# Editing a minibinder against a DUF7689 domain-containing protein

Target, a DUF7689 domain-containing protein: MNGRLEYRKLLRFPNLENTEYEVTSEETVDYNCFAFVAGEEDCRWDPVDPDGYWPDGVPRELTLDAFIKAYQTIGYECCDNGEIEPGFQKIAIYTYNGEPQHAAIQEENGMWKSKLGDWEDIQHELKGLENPNYYGVVQQILKRPVNLLK

Starting binder: DLEEFREEMRNELLEEFAETLRELREAEASGDEERAKALRKALRAMYRTFRQDFGHPPSSMKAAIRSLR

A model of the two together, with the target as the first chain:
């Protein structure tokens, strides 16, 4: 069924079926969730794998502080909430015990989209992908001004 | 049940990763660079599969991946 996540993948996301969601791409290994929220679909952002992209000058650590610094290199700053804020684009970092596991980017309608690792892009509610035993919980929102110029 | 099966699969992937890492060290020691390159690619794929299926890679797995070229 178009737009539905396969049952085996749904097992990772106990909240998802009780929320609105739609699968919006094919599976690919070309990018991960961290690259996706940075607007990149031809690389993987990964501070652990030496072949993964990571911004110069940012510690290559799987920590919230390092990820905040990484996204600050492309104009993001910490923000208290995931509410629609006109003129701003928001992303969210999900952590398990403080360790970043996932990221999502807010759409204009207040829904979010993200890449499920090597699986598909998905449009979802912010907390729809939370799982304390997998992606963890939304730990940090970041925002940057919408770039109306190319 | 489902959680027990998932834990067994997690342990199997960790065992496969460890064996593949040993094979890589062996290939590096013998100068078999073509085999070493293939094994590094396999280890990275296993790391991605682990993160995909289980999340939260062990520190030993992360350390091994950090050591690759």
């Amino acid at each position: 069924m178009n737009g539905r996540l396969e049952y085996r993948k749904l097992l990772r996301f106990p909240n998802l079926e009780n929320t609105e969601y739609e699968v919006t791409s094919e599976e690919t290994v070309d990018y991960n969730c961290f690259a996706f929220v940075a607007g990149e679909e031809d690389c993987r952002w990964d501070p652990v794998d030496p072949d993964g992209y990571w911004p110069d000058g940012v510690p290559r650590e799987l920590t919230l502080d390092a990820f905040i610094k990484a996204y600050q290199t492309i104009g993001y700053e910490c923000c208290d909430n995931g509410e629609i804020e006109p003129g701003f684009q928001k992303i969210a970092i999900y952590t398990y015990n403080g360790e970043p596991q996932h990221a999502a980017i807010q759409e204009e309608n207040g829904m979010w989209k993200s890449k499920l690792g090597d699986w598909e892009d998905i449009q979802h509610e912010l907390k729809g992908l939370e799982n304390p035993n997998y992606y963890g919980v939304v730990q940090q929102i970041l925002k940057r001004p919408v770039n109306l110029l190319k | 049940d489902l959680e027990e099966f998932r834990e067994e699969m997690r342990n199997e992937l960790l065992e496969e990763f460890a064996e593949t890492l040993r094979e890589l060290r062996e290939a590096e020691a013998s100068g078999d660079e073509e085999r070493a390159k293939a094994l590094r690619k396999a280890l990275r794929a296993m790391y991605r599969t682990f993160r995909q299926d289980f999340g939260h890679p062990p520190s030993s797995m992360k350390a091994a991946i950090r050591s690759l070229r």

Every structure here, and every gain, loss or lack of change, was computed rather than measured.

## Lysine in place of Gln52, valine in place of Gly55

The binder's Gln52, on helix 2, hydrogen-bonded to the target's Tyr134 and the backbone of Leu116 and Asp118, and lay against Trp119. Loop residue Gly55 grazed the target's Gln101 and Tyr134. Together the edits were predicted to destabilize the complex severely, leaving no reliable placement for the binder. Lost hydrogen bonds or a crowded loop could have been responsible. The starting design remained the incumbent.

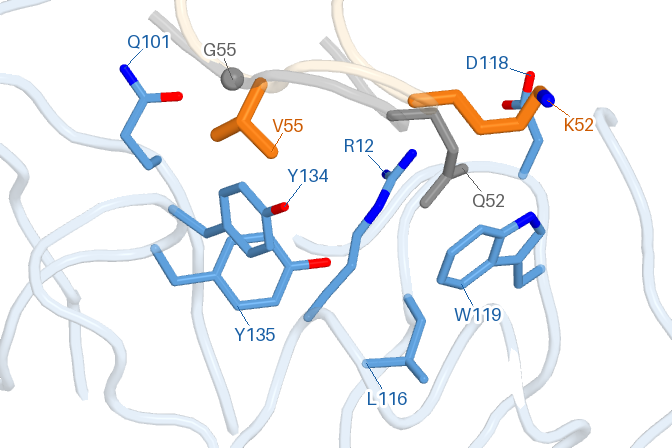
Lysine in place of Gln52 and valine in place of Gly55 near the target's Leu116, Asp118, Trp119 and Tyr134, with old side chains gray, new ones orange and target residues blue. In every panel, a dashed line is a polar contact in that particular model; a bond that most other predictions lack is treated as absent in the text.

## Glutamate in place of Asp53, lysine in place of Arg69

Binder Asp53, on helix 2, made a backbone hydrogen bond to target Arg12, while the terminal Arg69 brushed target Asp51. This design was predicted to bind better and became the incumbent. Glu53 kept the backbone bond and added salt bridges to the target's helical Arg8 and Arg12; Lys69 made no lasting contact. Glutamate's longer reach probably helped, though the edits were not separated.

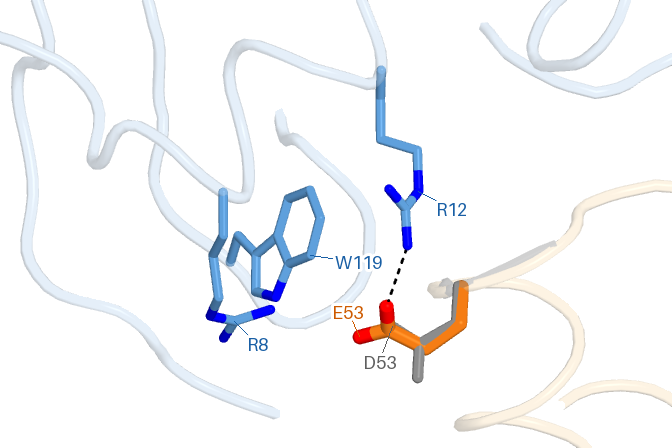
Glutamate in place of Asp53, with target Arg8 and Arg12.

## Phenylalanine in place of Leu2

Leu2, early in the binder's first helix, had no consistent partner. Predicted binding was essentially unchanged, so the incumbent stayed. Phe2 rested against target Leu11, a contact perhaps too peripheral to matter.

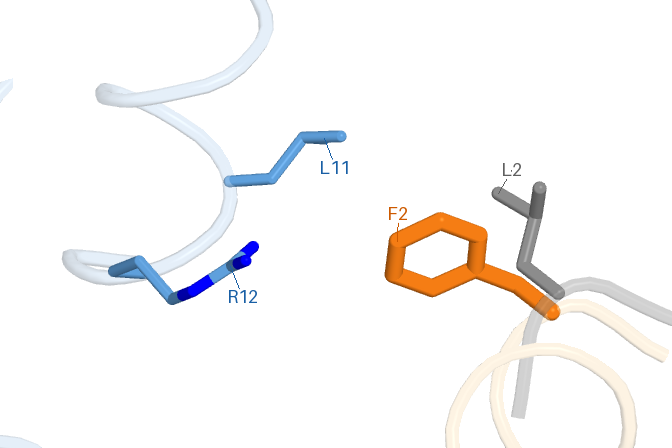
Phenylalanine in place of Leu2, with target Leu11 and Arg12.

## Lysine in place of Arg51

In the incumbent, helix 2 residue Arg51 only skimmed the target's Phe34, Asp46, Leu62, Pro100, Gln101 and Tyr134. The edit was predicted to stabilize the complex and was carried forward. Lys51 formed a salt bridge with target Asp46, despite the like charge of target Arg44 nearby. Its compact tip may have fitted this spot more easily than arginine's broad guanidinium.

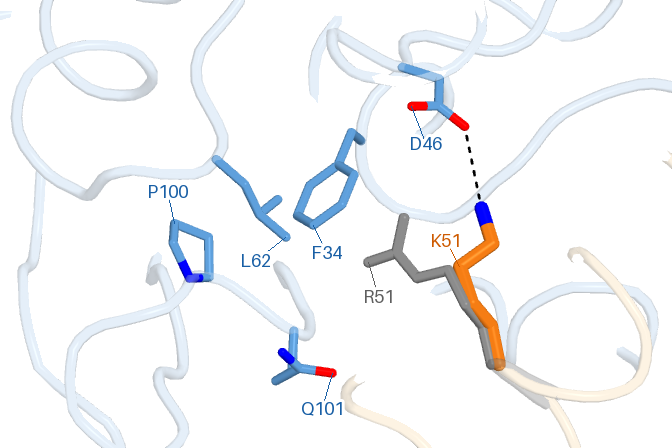
Lysine in place of Arg51, with target Phe34, Asp46 and Gln101.

## Leucine in place of Arg48

Binder Arg48, on helix 2, formed a salt bridge with target Asp118 and lay against the similarly charged target Arg44. With leucine, the design was predicted to bind far worse and was dropped. Leu48 hardly reached that arginine, the binder shifted, and its own Arg44 lost salt bridges to target Asp49 and Asp51. A short aliphatic side chain seemed unable to replace either the reach or the polar bonding.

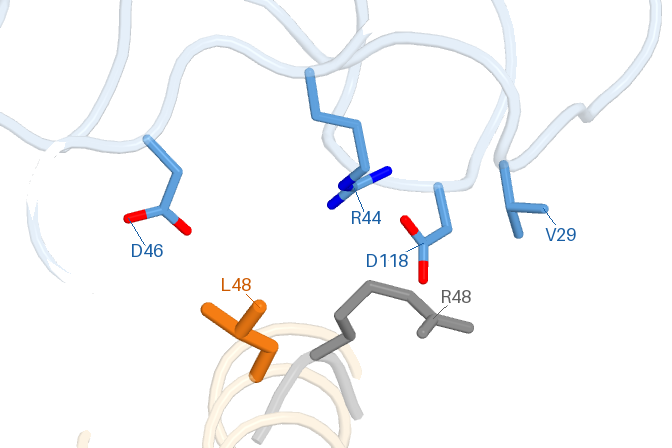
Leucine in place of Arg48, with target Arg44 and Asp118.

## Methionine in place of Glu53

The binder's Glu53 paired with target Arg8 and Arg12. Methionine was predicted to destabilize the complex, and glutamate stayed. Met53 kept only the backbone bond to Arg12, and binder Lys51 lost its bridge to target Asp46. Since methionine is similarly long but neutral, this lone edit suggested that the charge mattered.

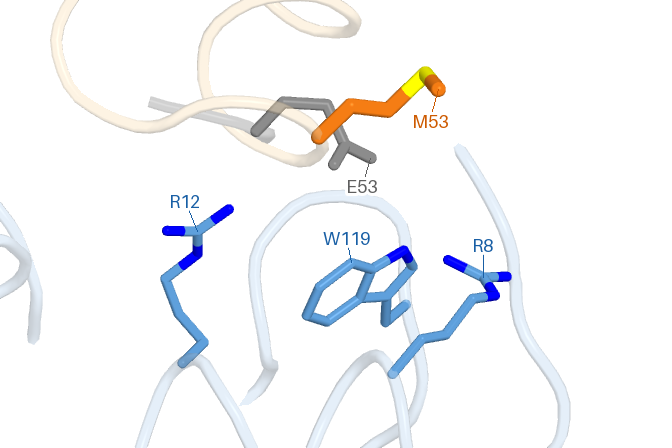
Methionine in place of Glu53, with target Arg8 and Arg12.

## Tryptophan in place of Arg6, methionine in place of Gln52

Arg6, on binder helix 1, sat near the like charge of target Arg12, and Gln52 bonded to the target's Leu116, Asp118 and Tyr134. The pair was predicted to bind worse and was discarded. Trp6 leaned on Arg12. Met52 lay along target Leu116 to Trp119 but kept only its backbone bond to Tyr134. Nonpolar contact probably could not compensate for the missing amide, although tryptophan may have shared the cost.

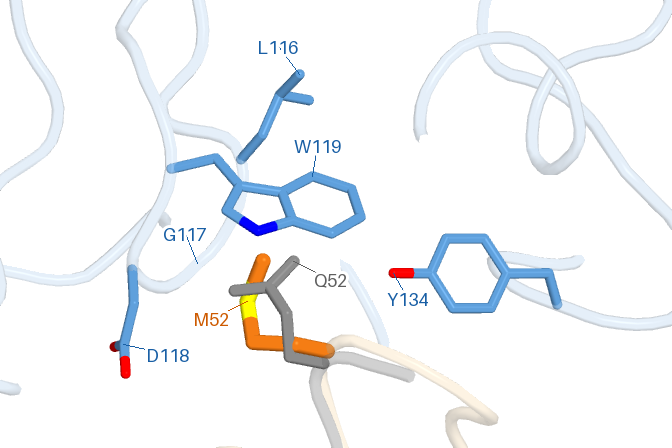
Methionine in place of Gln52, with target Leu116, Asp118, Trp119 and Tyr134.

## Phenylalanine in place of Tyr47, leucine in place of Arg66

Binder Tyr47, on helix 2, and Arg66, on helix 3, both touched target Val48; Arg66 also hydrogen-bonded to the backbone of target Pro47 and Arg60. Predicted stability barely moved, and the incumbent stood. Phe47 grazed target Leu62 and Leu66 settled against it, while binder Arg44 and Lys51 lost their salt bridges. New contacts, including binder Arg44 with target Val48 and Pro50, may have offset the losses.

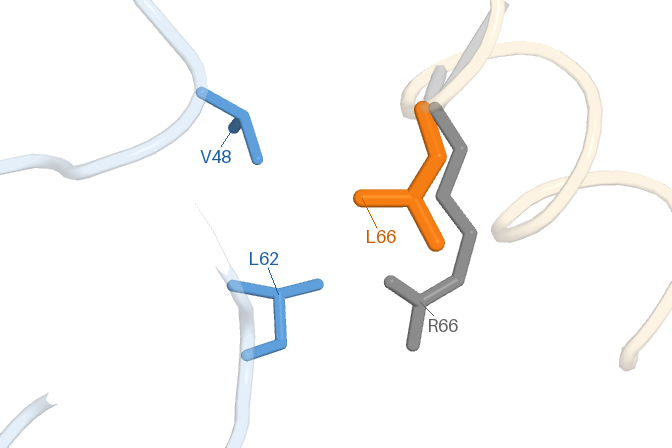
Leucine in place of Arg66, with target Val48 and Leu62 and the old binder laid onto the new pose.

## Arginine in place of Lys51, phenylalanine in place of Gln52, leucine in place of Ile65

Binder Lys51 paired with target Asp46, Gln52 bonded to the target backbone around Trp119, and Ile65, on helix 3, touched target Val48 and Asp49. The combination was predicted to bind much worse and was not kept. Arg51 still bridged to Asp46, but Leu65 lost Val48, and Phe52 lay against target Gly117 to Trp119 without glutamine's side-chain bonds. Losing those bonds was a plausible cause, though no edit was isolated.

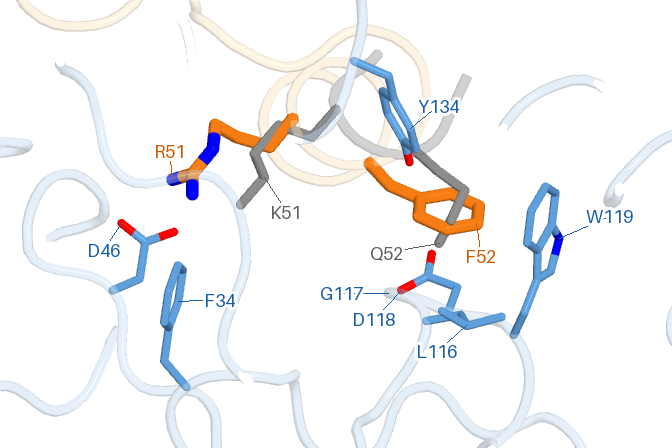
Phenylalanine in place of Gln52 and arginine in place of Lys51, with target Asp46, Trp119 and Tyr134.

## Glycine in place of Arg6, glutamine in place of Arg48, proline in place of Glu53

Binder Arg6 lay near target Arg12, Arg48 paired with target Asp118, and Glu53 with target Arg8 and Arg12. These edits were predicted to destabilize the complex greatly, so the incumbent held. Gly6 made no regular contact, Gln48 hydrogen-bonded to target Arg44 and Asp46, and Pro53 kept only the backbone bond. Besides the lost salt bridges, glycine and proline may have unsettled their helices.

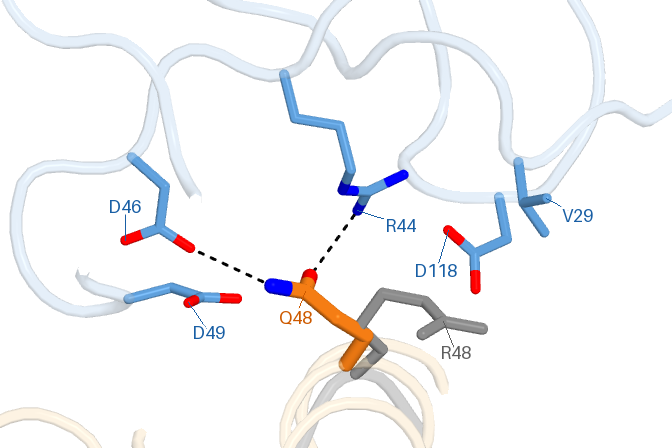
Glutamine in place of Arg48, with target Arg44, Asp46 and Asp118.

## Isoleucine in place of Arg44, tyrosine in place of Phe54

The binder's Arg44, on helix 2, formed salt bridges with target Asp49 and Asp51, while Phe54 brushed target Asn133 and Tyr134. Much worse binding was predicted, and neither edit was retained. Ile44 touched target Asp49 and Pro50, Tyr54 skimmed target Arg12, and the binder moved, breaking its Lys51 bridge to Asp46. A hydrophobic group probably suited this acidic loop poorly, though tyrosine's part was unresolved.

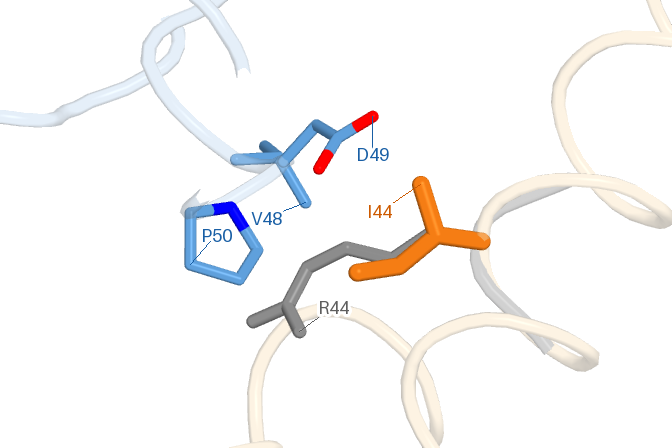
Isoleucine in place of Arg44, with target Asp49 and Pro50 and the old binder laid onto the new pose.

## Tyrosine in place of Lys51

Binder Lys51 held a salt bridge to target Asp46. The tyrosine design was predicted to bind worse and was set aside. Tyr51 hydrogen-bonded to the backbone of target Pro100 instead, and neighboring Gln52 lost a bond to target Tyr134. As with arginine, a bulkier group appeared less suitable here, and this one also lacked the charge.

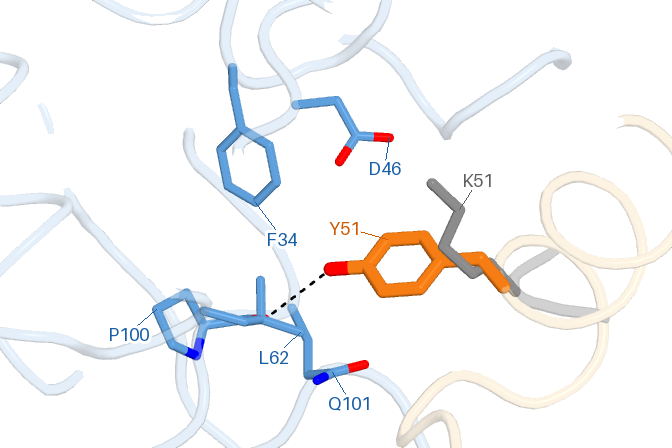
Tyrosine in place of Lys51, with target Asp46 and Pro100.

## Threonine in place of Arg44, glutamine in place of Glu53

Binder Arg44 paired with target Asp49 and Asp51, and Glu53 with target Arg8 and Arg12. The edits were predicted to destabilize the complex sharply and were dropped. No dependable binding arrangement emerged, possibly because charge pairing vanished at separate sites along helix 2 at once.

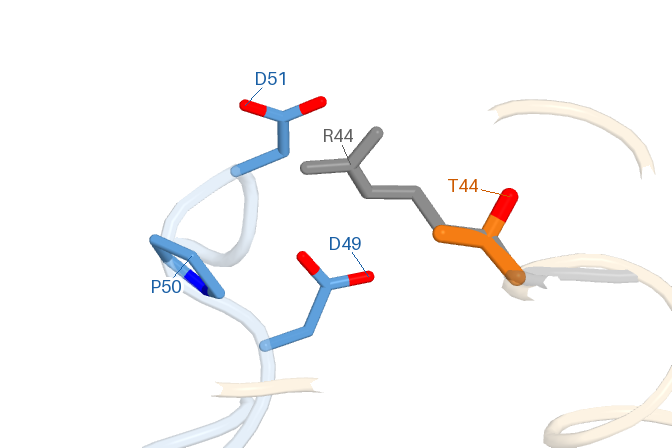
Threonine in place of Arg44, with target Asp49 and Asp51 and the variant laid onto the earlier design's pose.

## Histidine in place of Gln52, glutamine in place of Glu53, phenylalanine in place of His56

Binder Gln52 bonded to the target backbone around Trp119, and Glu53 paired with target Arg8 and Arg12. Loop residue His56 touched the target's Tyr96, Gln101 and Tyr134, hydrogen-bonding with Gln101 and Asn133. This design was predicted to bind far worse, and the incumbent remained. Its position on the target was too uncertain to read contacts from, but altering so many polar anchors was a likely cause.

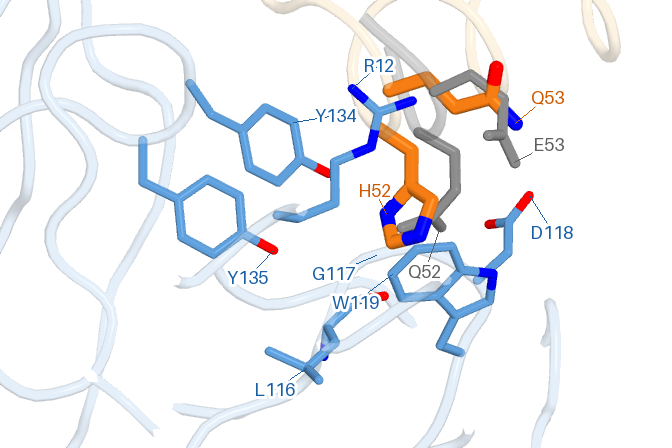
Histidine in place of Gln52 and glutamine in place of Glu53, with target Arg12, Trp119 and Tyr134.

## Asparagine in place of Leu2, tyrosine in place of Arg48, leucine in place of Lys62

Binder Leu2 grazed target Leu11, and Arg48 bridged to target Asp118 while lying against target Arg44. Lys62, on helix 3, touched target Val48 and paired with target Glu99. The design was predicted to bind better and became the incumbent. Tyr48 lay against target Arg44 and hydrogen-bonded to Asp49, the new leucine met target Val48 and Leu62, and Asn2 had no stable partner. Binder Tyr47 also gained a hydrogen bond to target Asp46. Less repulsion and more hydrophobic contact could both have contributed.

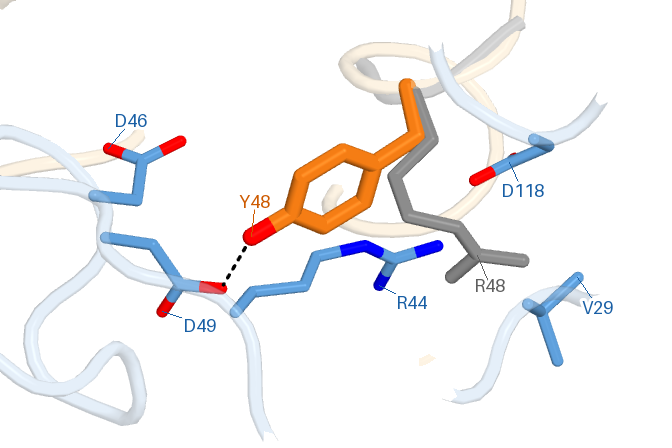
Tyrosine in place of Arg48, with target Arg44, Asp49 and Asp118.

## Arginine in place of Tyr48

Binder Tyr48 touched target Arg44 and bonded to target Asp49. Restoring arginine alone was predicted to destabilize the complex substantially, so tyrosine stayed. The bridge to target Asp118 returned, but so did the like-charge contact; the binder shifted and its Tyr47 lost target Asp46. In this background, a neutral ring with a hydroxyl seemed to offer contact and polar bonding without repulsion.

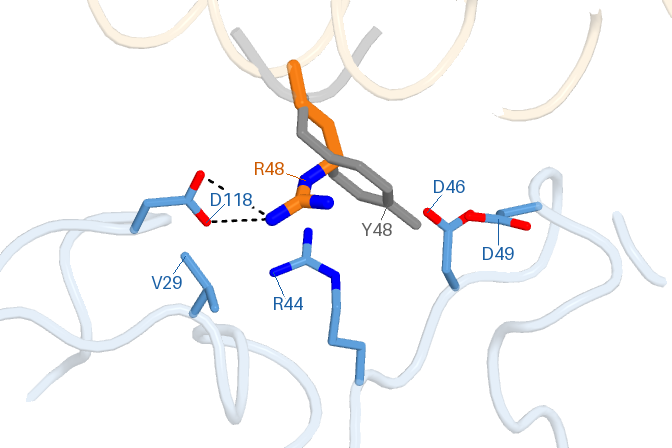
Arginine in place of Tyr48, with target Arg44, Asp49 and Asp118.

## The best design and what the target wants

The last incumbent carried Asn2, Tyr48, Lys51, Glu53, Leu62 and Lys69. It was predicted to bind far better than the start, with a confidently modelled interface.

Final binder: DNEEFREEMRNELLEEFAETLRELREAEASGDEERAKALRKALRAMYYTFKQEFGHPPSSMLAAIRSLK

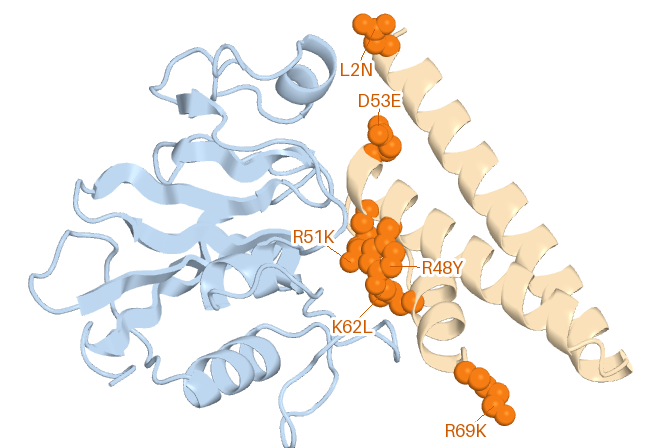
The whole final complex, with the target pale blue, the binder pale orange and side chains differing from the start as orange spheres.

The predictions favored a polar, closely matched helix 2. The best-supported binder residues, each tested by single edits, were aromatic Tyr48 against target Arg44 and Asp49, compact, positive Lys51 facing target Asp46, and acidic Glu53 facing target Arg12. Leucine or arginine at 48, arginine or tyrosine at 51 and methionine at 53 were disfavored.

The predictions also favored keeping binder Gln52, whose amide bonded to the target backbone at Leu116 and Asp118, and binder Arg44, opposite target Asp49 and Asp51. Every replacement at these positions was predicted to bind worse, though always alongside other edits.

On helix 3, the binder's Leu62, Ile65 and Arg66 covered target Val48, suggesting a place for nonpolar contact, but their separate contributions were untested. Binder position 2 appeared to matter little. Above all, the predictions argued against trading helix 2's polar partnerships for purely hydrophobic contact.